How does an antibody grip a surface where greasy side chains lie among carboxylates? The former favour burial, while the latter resist giving up their water. That is the problem posed by this site on a fungal-type protein kinase domain-containing protein from Hypholoma sublateritium. All structures and binding outcomes here are computed, not measured.

The target: MVQLIGYRFNGPNLCRLAKGMVGQDCTVLLAALGLILEEFEERPDGFRIEAIPPPDNDPLAEDVNIIFVIWASSRREPIPFKKVRRLPRMQEAKDFLRDKGFPEIDQWRLIRTYLD

The starting antibody Fv: VH: EVQLQESGPSLVKPSQTLSLTCSVTGDKVTSDVWSWIRKFPGNKLEYMGYILQNGHTHYHPSLKSRISITRDTSKNQYYLQLNSVTTEDTATYYCASINYPVWGAGTTVTVSS VL: DIVLTQSPATLSVTPGDSVSLSCRASQSVSWILHWYQQKSHESPRLLIKYATKLDSGIPSRFSGSGSGTDFTLSINSVETEDFGMYFCQQVYRSAYTFGGGTKLEIK

Computed backbone of the complex, before any changes:
């Protein structure tokens, strides 16, 4: 079990991320996911993504979701978001995402999820 | 209702180019991501590649040197070209949308002398 | 490339039996896995998307479970129209690989 903290991308934002990463317009979520996963394979800057389930309580939630990972831990105990926001990695992640077409990233909220 | 129909030759000689057409009805060929998939004798399926809404393509790495997927917006069609075929390319070829998905009925192509 | 291994290769059953078909991935595909049925001389038909979501119009006797590397398609009370081939497909990584298939046949 791995605790992940980062930013969720789904729907139009997933397609926008794909465009920022590879320069290709795509409105089909599965194609966008495939392109993004290839771009995040073996990155030298260490940034990574993980596919994650849609939110449990939303029957209209997009089926395809990823987390852009800022923090990962094998421990179950939830780390406070305040501690994650202090990491140098947090600013590096924001700078990266602004460069990929998300100038509004400072307004985004962190999410926590657990993967088996 | 989106429908896909493959057309092309049923027999191709080794070393030649296999060319197939997919005719799309019920949607515009520019409105989705369209793919080619094939089923070999022995019931193995292979995802060959696709063409994006902006016309860019992605291909299975094993086919990249000899495959081309293109489209014609005026005819509402997209195409498969597979160069330098061998008997190992004998298969049933399907066009398919990624989004729905919807598959065509398939067309069987035999590569033989 | 991600390899999907389906088992068993052939499953012989009597109508009314309940069965489970396995699909195992060589590395995690999270939950981004689809199940298809293909009958002789027909195109593949989508049954289950995203490991567990029943596609529109598919009978409720079909269900899917699993995530990561281990996935299962279950059929409660097999009907005569259910005989044919079943494929899993991962759409998590490019090359969108298919499993080798399971043939469901009448005993």
């Amino acid at each position: 079990m791995v605790q992940l903290i980062g930013y969720r991308f789904n729907g139009p934002n997933l397609c926008r991320l794909a465009k920022g990463m590879v320069g290709q317009d795509c409105t089909v979520l599965l194609a966008a996911l495939g392109l993004i996963l290839e771009e995040f394979e073996e990155r030298p800057d260490g940034f990574r993504i993980e596919a994650i389930p849609p939110p449990d309580n939303d029957p209209l939630a997009e089926d395809v979701n990823i987390i852009f990972v800022i923090w990962a831990s094998s421990r179950r105990e939830p780390i406070p978001f305040k501690k994650v926001r202090r990491l140098p990695r947090m600013q590096e992640a924001k700078d990266f995402l602004r460069d990929k077409g998300f100038p509004e990233i400072d307004q985004w909220r962190l999410i926590r999820t657990y993967l088996d | 209702e989106v429908q896909l129909q493959e057309s092309g030759p049923s027999l191709v000689k080794p070393s030649q180019t296999l060319s197939l057409t997919c005719s799309v009805t019920g949607d515009k060929v520019t409105s989705d991501v369209w793919s080619w998939i094939r089923k070999f004798p022995g019931n193995k399926l292979e995802y060959m590649g696709y063409i994006l809404q902006n016309g860019h393509t992605h291909y299975h790495p094993s086919l990249k040197s000899r495959i081309s997927i293109t489209r014609d917006t005026s005819k509402n069609q997209y195409y498969l070209q597979l160069n330098s075929v061998t008997t190992e390319d004998t298969a049933t070829y399907y066009c398919a949308s990624i989004n729905y998905p919807v598959w065509g009925a398939g067309t069987t192509v035999t590569v033989s002398s | 490339d991600i390899v999907l291994t389906q088992s068993p290769a052939t499953l012989s059953v009597t109508p009314g039996d309940s069965v489970s078909l396995s699909c195992r991935a060589s590395q995690s595909v999270s939950w981004i896995l689809h199940w298809y049925q293909q009958k002789s001389h027909e195109s593949p038909r989508l049954l289950i998307k995203y490991a567990t979501k029943l596609d529109s119009g598919i009978p409720s006797r079909f269900s899917g479970s699993g995530s990561g590397t281990d996935f299962t398609l279950s059929i409660n009370s097999v009907e005569t129209e259910d005989f044919g081939m079943y494929f899993c497909q991962q759409v998590y990584r490019s090359a969108y690989t298919f499993g080798g298939g399971t043939k469901l046949e009448i005993k």

Numbering runs sequentially along each chain. Binder residues carry HC or LC, for heavy or light chain, and unprefixed residues belong to the target. Each variant is built on the best design so far, the incumbent, and compared with it.

What does HC p.Asn99Val do to recognition of the target? Predicted recognition suffers. HC Asn99, in CDR-H3, rests against Val28, but the valine variant finds no reliable pose. A branched side chain may fit this loop poorly, though the contacts cannot confirm that.

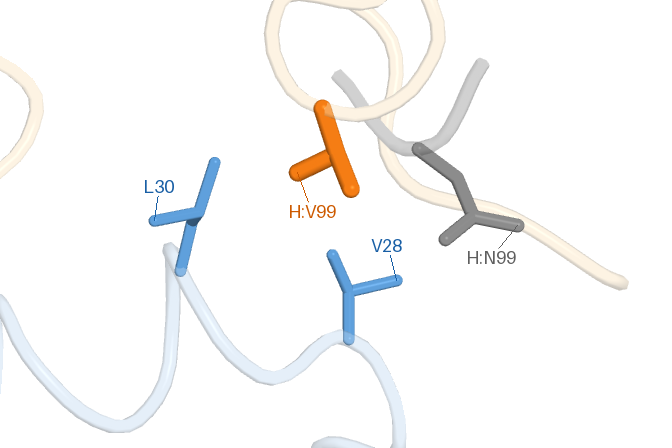
HC p.Asn99Val is overlaid on the earlier pose near Val28 and Leu30, with the old side chain gray, the new one orange and target residues blue. Each close-up shows one of several predicted models, with close polar atoms joined by dashes; the text follows the consensus of the predictions, so the two can differ.

Could HC p.Ile98Pro + LC p.Tyr50Phe + LC p.Ser94Pro + LC p.Tyr96Phe boost affinity? No, predicted binding falls sharply, and the pose becomes uncertain. In the incumbent, HC Ile98 packs against Val28, LC Tyr50 covers Leu30, Asp63 and Val64, LC Ser94 grazes Glu38, and LC Tyr96 hydrogen-bonds to the Leu30 backbone. Removing hydroxyls and stiffening loops with proline could both be costly.

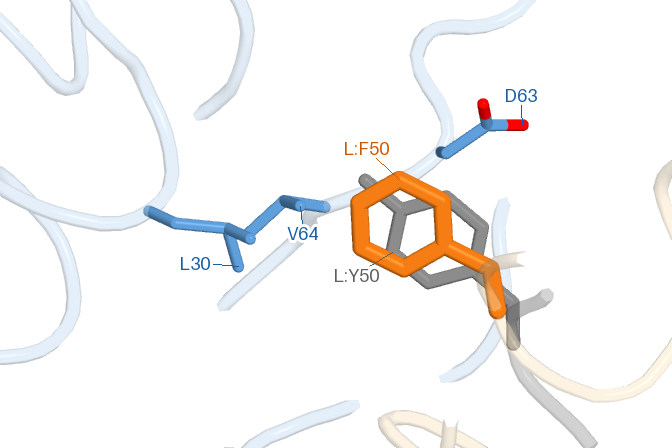
LC p.Tyr50Phe is shown with Leu30, Asp63 and Val64.

Is LC p.Tyr50Asp an upgrade or a downgrade? A large predicted downgrade, with no dependable pose. The mutation removes a CDR-L2 ring from Leu30 and Val64 and would put a carboxylate near Asp63, so lost packing and repulsion plausibly add up.

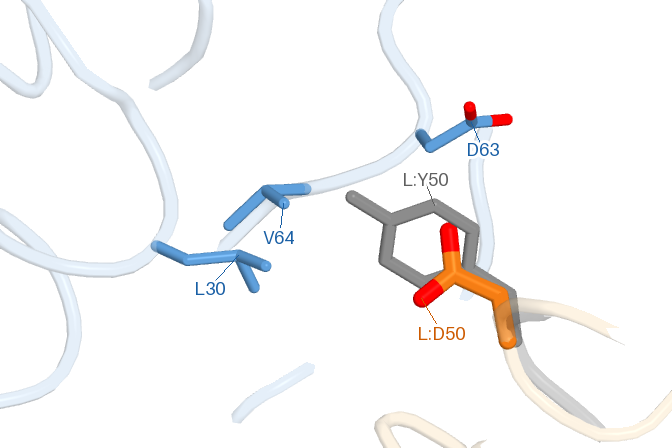
LC p.Tyr50Asp is overlaid on the earlier pose beside Leu30, Asp63 and Val64.

Is LC p.Trp31Tyr a stronger binder than the incumbent? Yes, it is modelled as stronger, and it becomes the incumbent. Tryptophan at this CDR-L1 position lies against Ala51, Ile52, Pro53 and Pro54. Tyrosine keeps that packing and adds hydrogen bonds to the backbone of Ile52, Asp63 and Asn65. Its hydroxyl, both donor and acceptor, seems well suited to these loops.

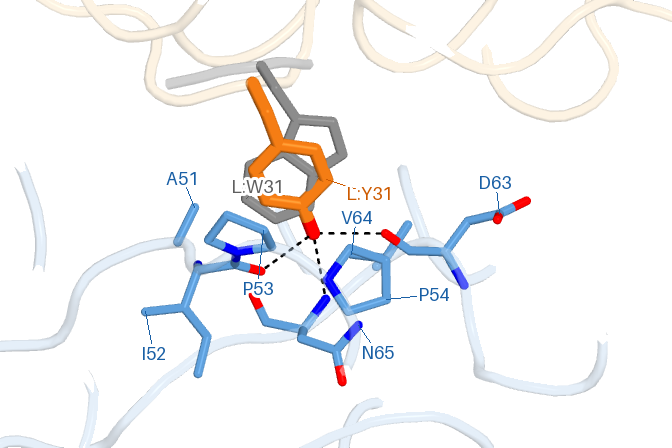
LC p.Trp31Tyr is shown with Ala51 through Pro54 and Asp63 through Asn65.

Should we expect HC p.Asp32Tyr to boost binding? No, expect essentially no change. The CDR-H1 aspartate only brushes Val28, and tyrosine makes no lasting target contact, which probably leaves its ring nothing to contribute. The incumbent stays.

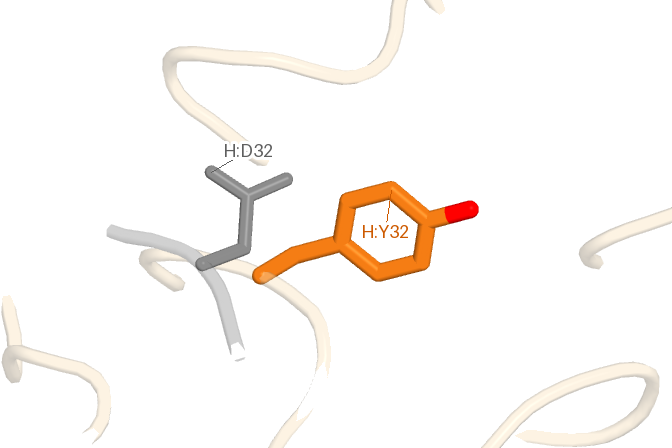
HC p.Asp32Tyr is shown with the old binder overlaid on the new pose and no target residue close enough to draw.

Does HC p.Asp32Ile + HC p.Gln53Met + LC p.His34Leu + LC p.Tyr92Met hurt binding? Yes, badly, according to the prediction, and no convincing pose emerges. The first three positions only skim Cys26, Val28 or Leu30 in the incumbent, whereas LC Tyr92 sits against Leu37 and Ala51. Losing that ring may matter, but the four effects cannot be separated.

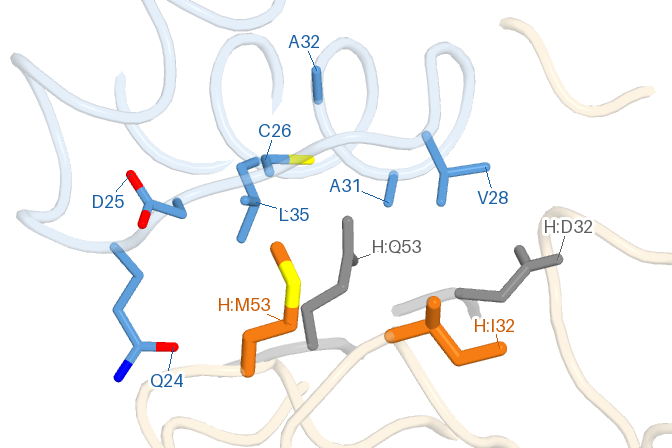
HC p.Gln53Met + HC p.Asp32Ile are shown near Gln24, Cys26, Val28 and Leu35.

How does HC p.Leu52Ile + HC p.Gln53Leu + HC p.Asn54Leu + LC p.Tyr92Ile affect recognition? Computed recognition suffers greatly, leaving no trustworthy pose. HC Leu52 packs against Leu35 in the incumbent, while HC Gln53 and HC Asn54 hover by the Gln24 to Val28 loop. Greasy replacements may suit that largely polar stretch poorly, although the LC Tyr92 ring is lost here too.

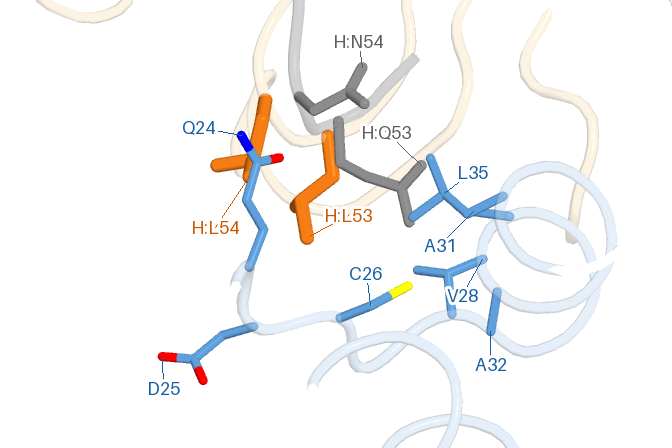
HC p.Gln53Leu + HC p.Asn54Leu are overlaid on the earlier pose near Gln24, Asp25, Cys26 and Val28.

Could LC p.Tyr31Arg + LC p.Tyr50Pro + LC p.Tyr92Ser + LC p.Tyr96His raise affinity? No, a steep drop is predicted, and the pose is unresolved. Three of these tyrosines provide packing, against Ala51 through Pro54, Asp63, Val64 and Leu37, while the fourth now just grazes Gly34. Removing so much aromatic surface together probably dismantles the light chain's grip.

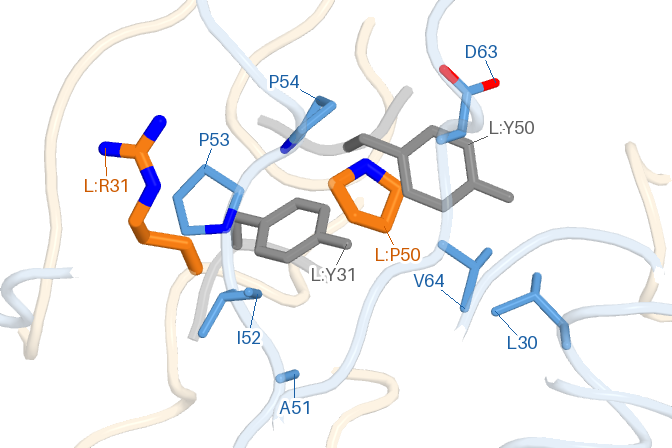
LC p.Tyr31Arg + LC p.Tyr50Pro are overlaid on the earlier pose near Ala51 through Pro54, Asp63 and Val64.

Is HC p.Asn54Asp a step up or down? A predicted step up, and it takes over as incumbent. The CDR-H2 asparagine hardly reaches Gln24, but aspartate packs against Asp25 and hydrogen-bonds to its backbone. HC Leu52 and HC Gln53 also settle against Cys26, and HC His58 hydrogen-bonds to Gln24. These gains apparently outweigh having two negative charges close together.

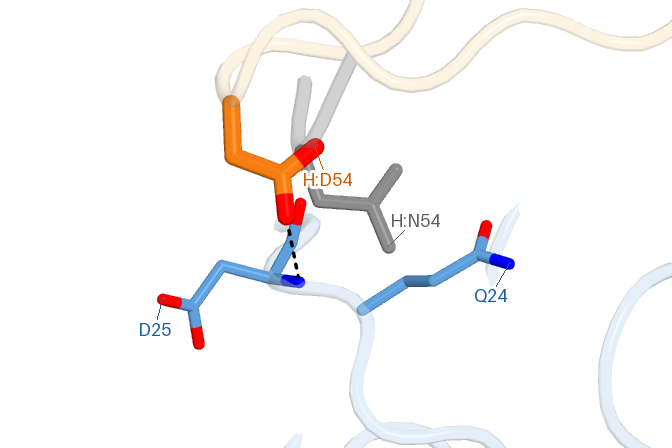
HC p.Asn54Asp is shown with Gln24 and Asp25, the old binder overlaid on the new pose.

Does LC p.Ile32Phe bind more strongly than the incumbent? No, the two are predicted to be about equivalent, so it is set aside. Isoleucine lightly touches Leu30 and Leu33, while phenylalanine packs against both, plus Ala51 and Val64. However, LC Ser30 and LC Tyr92 lose their contacts with Ala51, and HC His58 leaves Leu35, perhaps cancelling the gain.

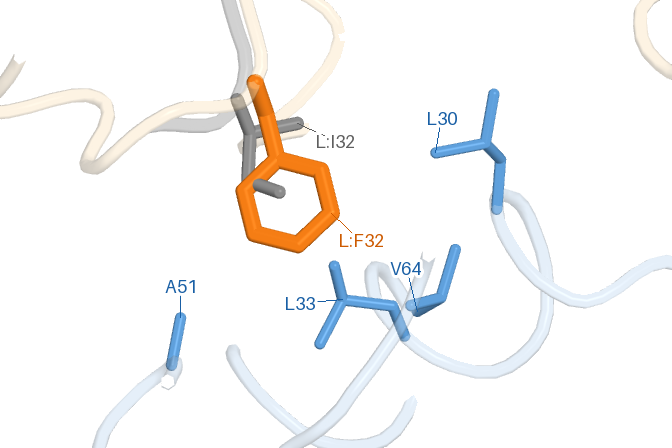
LC p.Ile32Phe is shown with Leu30, Leu33, Ala51 and Val64.

Should we expect a boost from LC p.Tyr50Leu? No, expect a decline. Tyrosine spans Leu30, Asp63 and Val64, but leucine retains only Asp63, and LC Tyr31 slips off Pro54. With aspartate also faring poorly here, the position seems to need the ring's breadth.

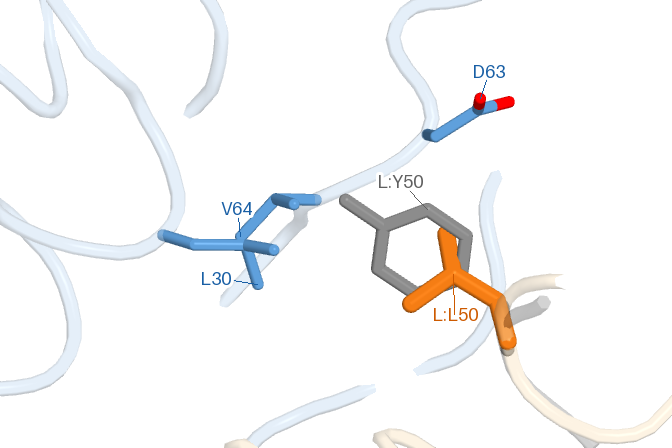
LC p.Tyr50Leu is shown with Leu30, Asp63 and Val64.

Does LC p.Tyr31Glu harm binding? Yes, the predicted harm is severe, and no credible pose remains. Glutamate gives up the ring lying on Ala51 through Pro54 and the hydroxyl available for backbone hydrogen bonds. Its charge is probably also unwelcome near Asp63.

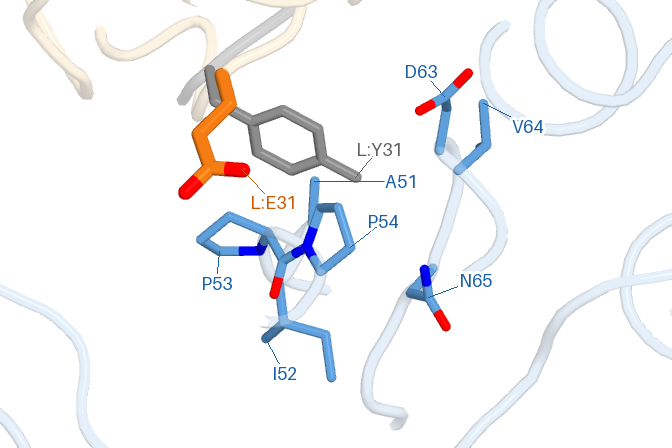
LC p.Tyr31Glu is overlaid on the earlier pose near Ala51 through Pro54 and Asp63 through Asn65.

What happens to recognition with LC p.Ser30Met? It worsens in the model. Serine hydrogen-bonds to the Ala51 backbone, whereas methionine packs against Ala51 and Leu115, and HC Gln53 gains packing and a hydrogen bond at Thr27. The extra contacts evidently do not pay for the change, perhaps because this spot favours something small.

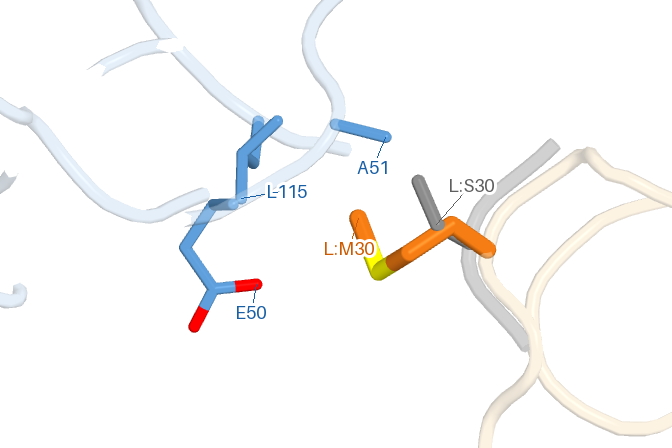
LC p.Ser30Met is shown with Glu50, Ala51 and Leu115.

Could LC p.Ser30Trp improve affinity? No, predicted binding drops far below the incumbent's. Tryptophan trades the serine's hydrogen bond for packing against Leu37, Ile49, Glu50 and Ala51, and HC Gln53 again engages Thr27. But LC Tyr31 loses Pro53 and Pro54, suggesting that the bulk dislodges a more valuable neighbour.

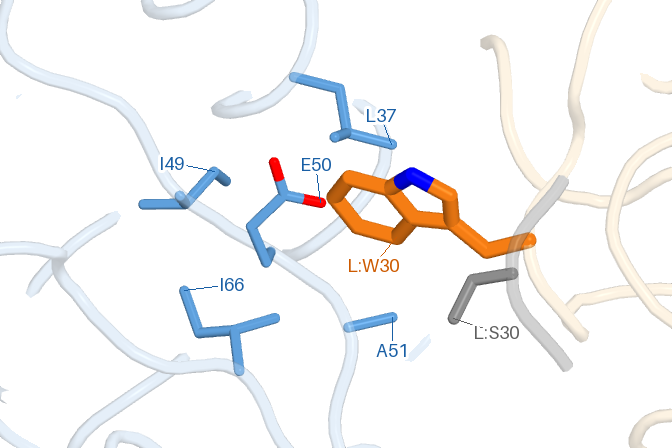
LC p.Ser30Trp is shown with Leu37, Ile49, Glu50 and Ala51.

Is HC p.Asn99Lys + LC p.Ser30Ala + LC p.Ile32Phe + LC p.Ser94Arg an upgrade or a downgrade? A predicted upgrade, and all four mutations enter the incumbent. LC Arg94 forms a salt bridge with Glu38, which serine only brushed. LC Phe32 again packs against Leu30, Leu33, Ala51 and Val64, HC Lys99 keeps the Val28 contact, and LC Ala30 gives up the Ala51 hydrogen bond. Elsewhere, LC Tyr96 regains its bond to the Leu30 backbone, while HC His58 lets go of Gln24 and Leu35. The salt bridge is an appealing explanation, but no variant isolates it.

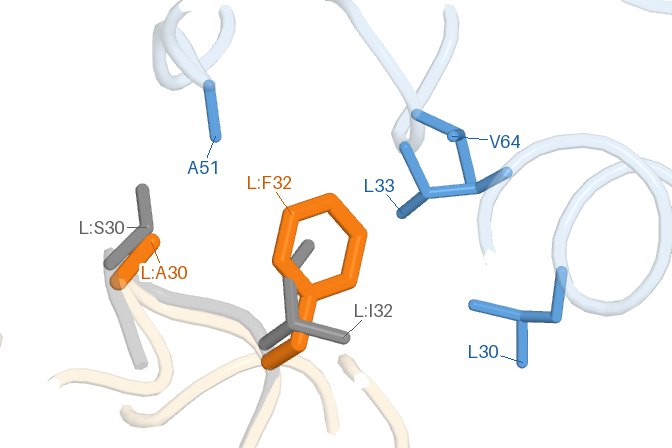
LC p.Ile32Phe + LC p.Ser30Ala are shown with Leu30, Leu33, Ala51 and Val64.

Is HC p.Ser31Phe + HC p.Asp32Leu + HC p.Val33Leu + HC p.Leu52Val stronger than the incumbent? No, it is predicted to be much weaker. The first two positions still only skim the target, HC Leu33 touches Val28 and Ala31 as valine did, and HC Val52 loses the packing against Gln24. HC Ile98 and HC Lys99 both come off Val28, so the bulkier CDR-H1 may be crowding out CDR-H3.

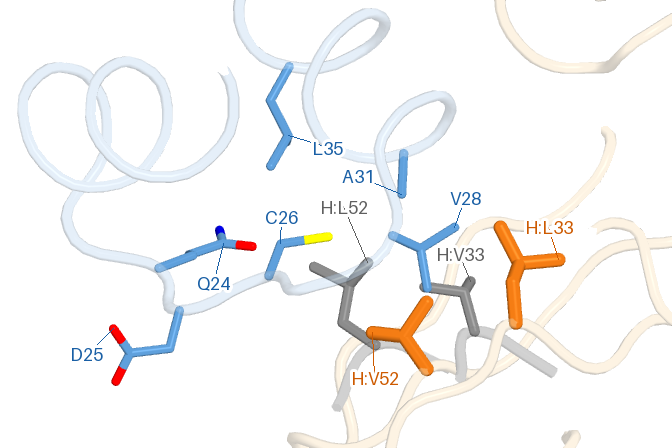
HC p.Val33Leu + HC p.Leu52Val are shown near Gln24, Val28, Ala31 and Leu35.

The best design therefore carries HC p.Asn54Asp + HC p.Asn99Lys + LC p.Ser30Ala + LC p.Trp31Tyr + LC p.Ile32Phe + LC p.Ser94Arg. It has a confidently modelled interface and is predicted to bind far better than the start.

Its sequence: VH: EVQLQESGPSLVKPSQTLSLTCSVTGDKVTSDVWSWIRKFPGNKLEYMGYILQDGHTHYHPSLKSRISITRDTSKNQYYLQLNSVTTEDTATYYCASIKYPVWGAGTTVTVSS VL: DIVLTQSPATLSVTPGDSVSLSCRASQSVAYFLHWYQQKSHESPRLLIKYATKLDSGIPSRFSGSGSGTDFTLSINSVETEDFGMYFCQQVYRRAYTFGGGTKLEIK

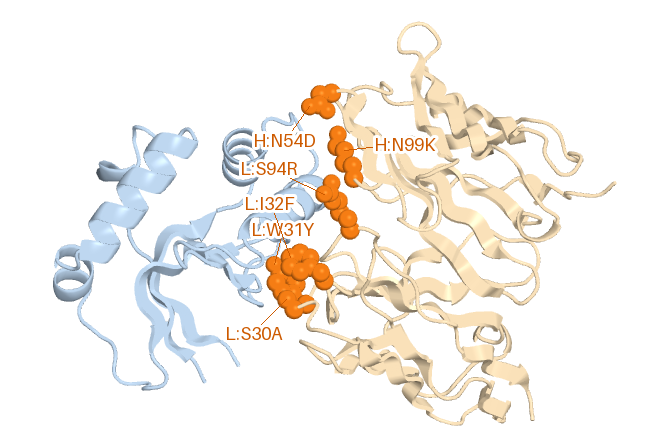
The final complex shows the target in pale blue, the binder in pale orange and side chains that differ from the start as orange spheres.

For this target, the predictions favour light-chain aromatics: LC Tyr31 for loop packing and backbone hydrogen bonds, LC Tyr50 over Asp63 and Val64, and probably LC Tyr92 against Leu37 and Ala51. LC Phe32 fits the hydrophobic patch, though it brings no gain alone. Positive charges meet the acids, LC Lys53 at Asp63 and LC Arg94 at Glu38. On the heavy chain, the favoured design holds Val28 with HC Val33, HC Ile98 and HC Lys99, and offers polar partners, HC Gln53 and HC Asp54, to Thr27 and the Asp25 backbone.

The predictions argue against acids at LC 31 or LC 50, bulk at LC 30, valine at HC 99, and wholesale greasy substitutions in CDR-H1 or CDR-H2. They favour new contacts that leave the main anchors seated.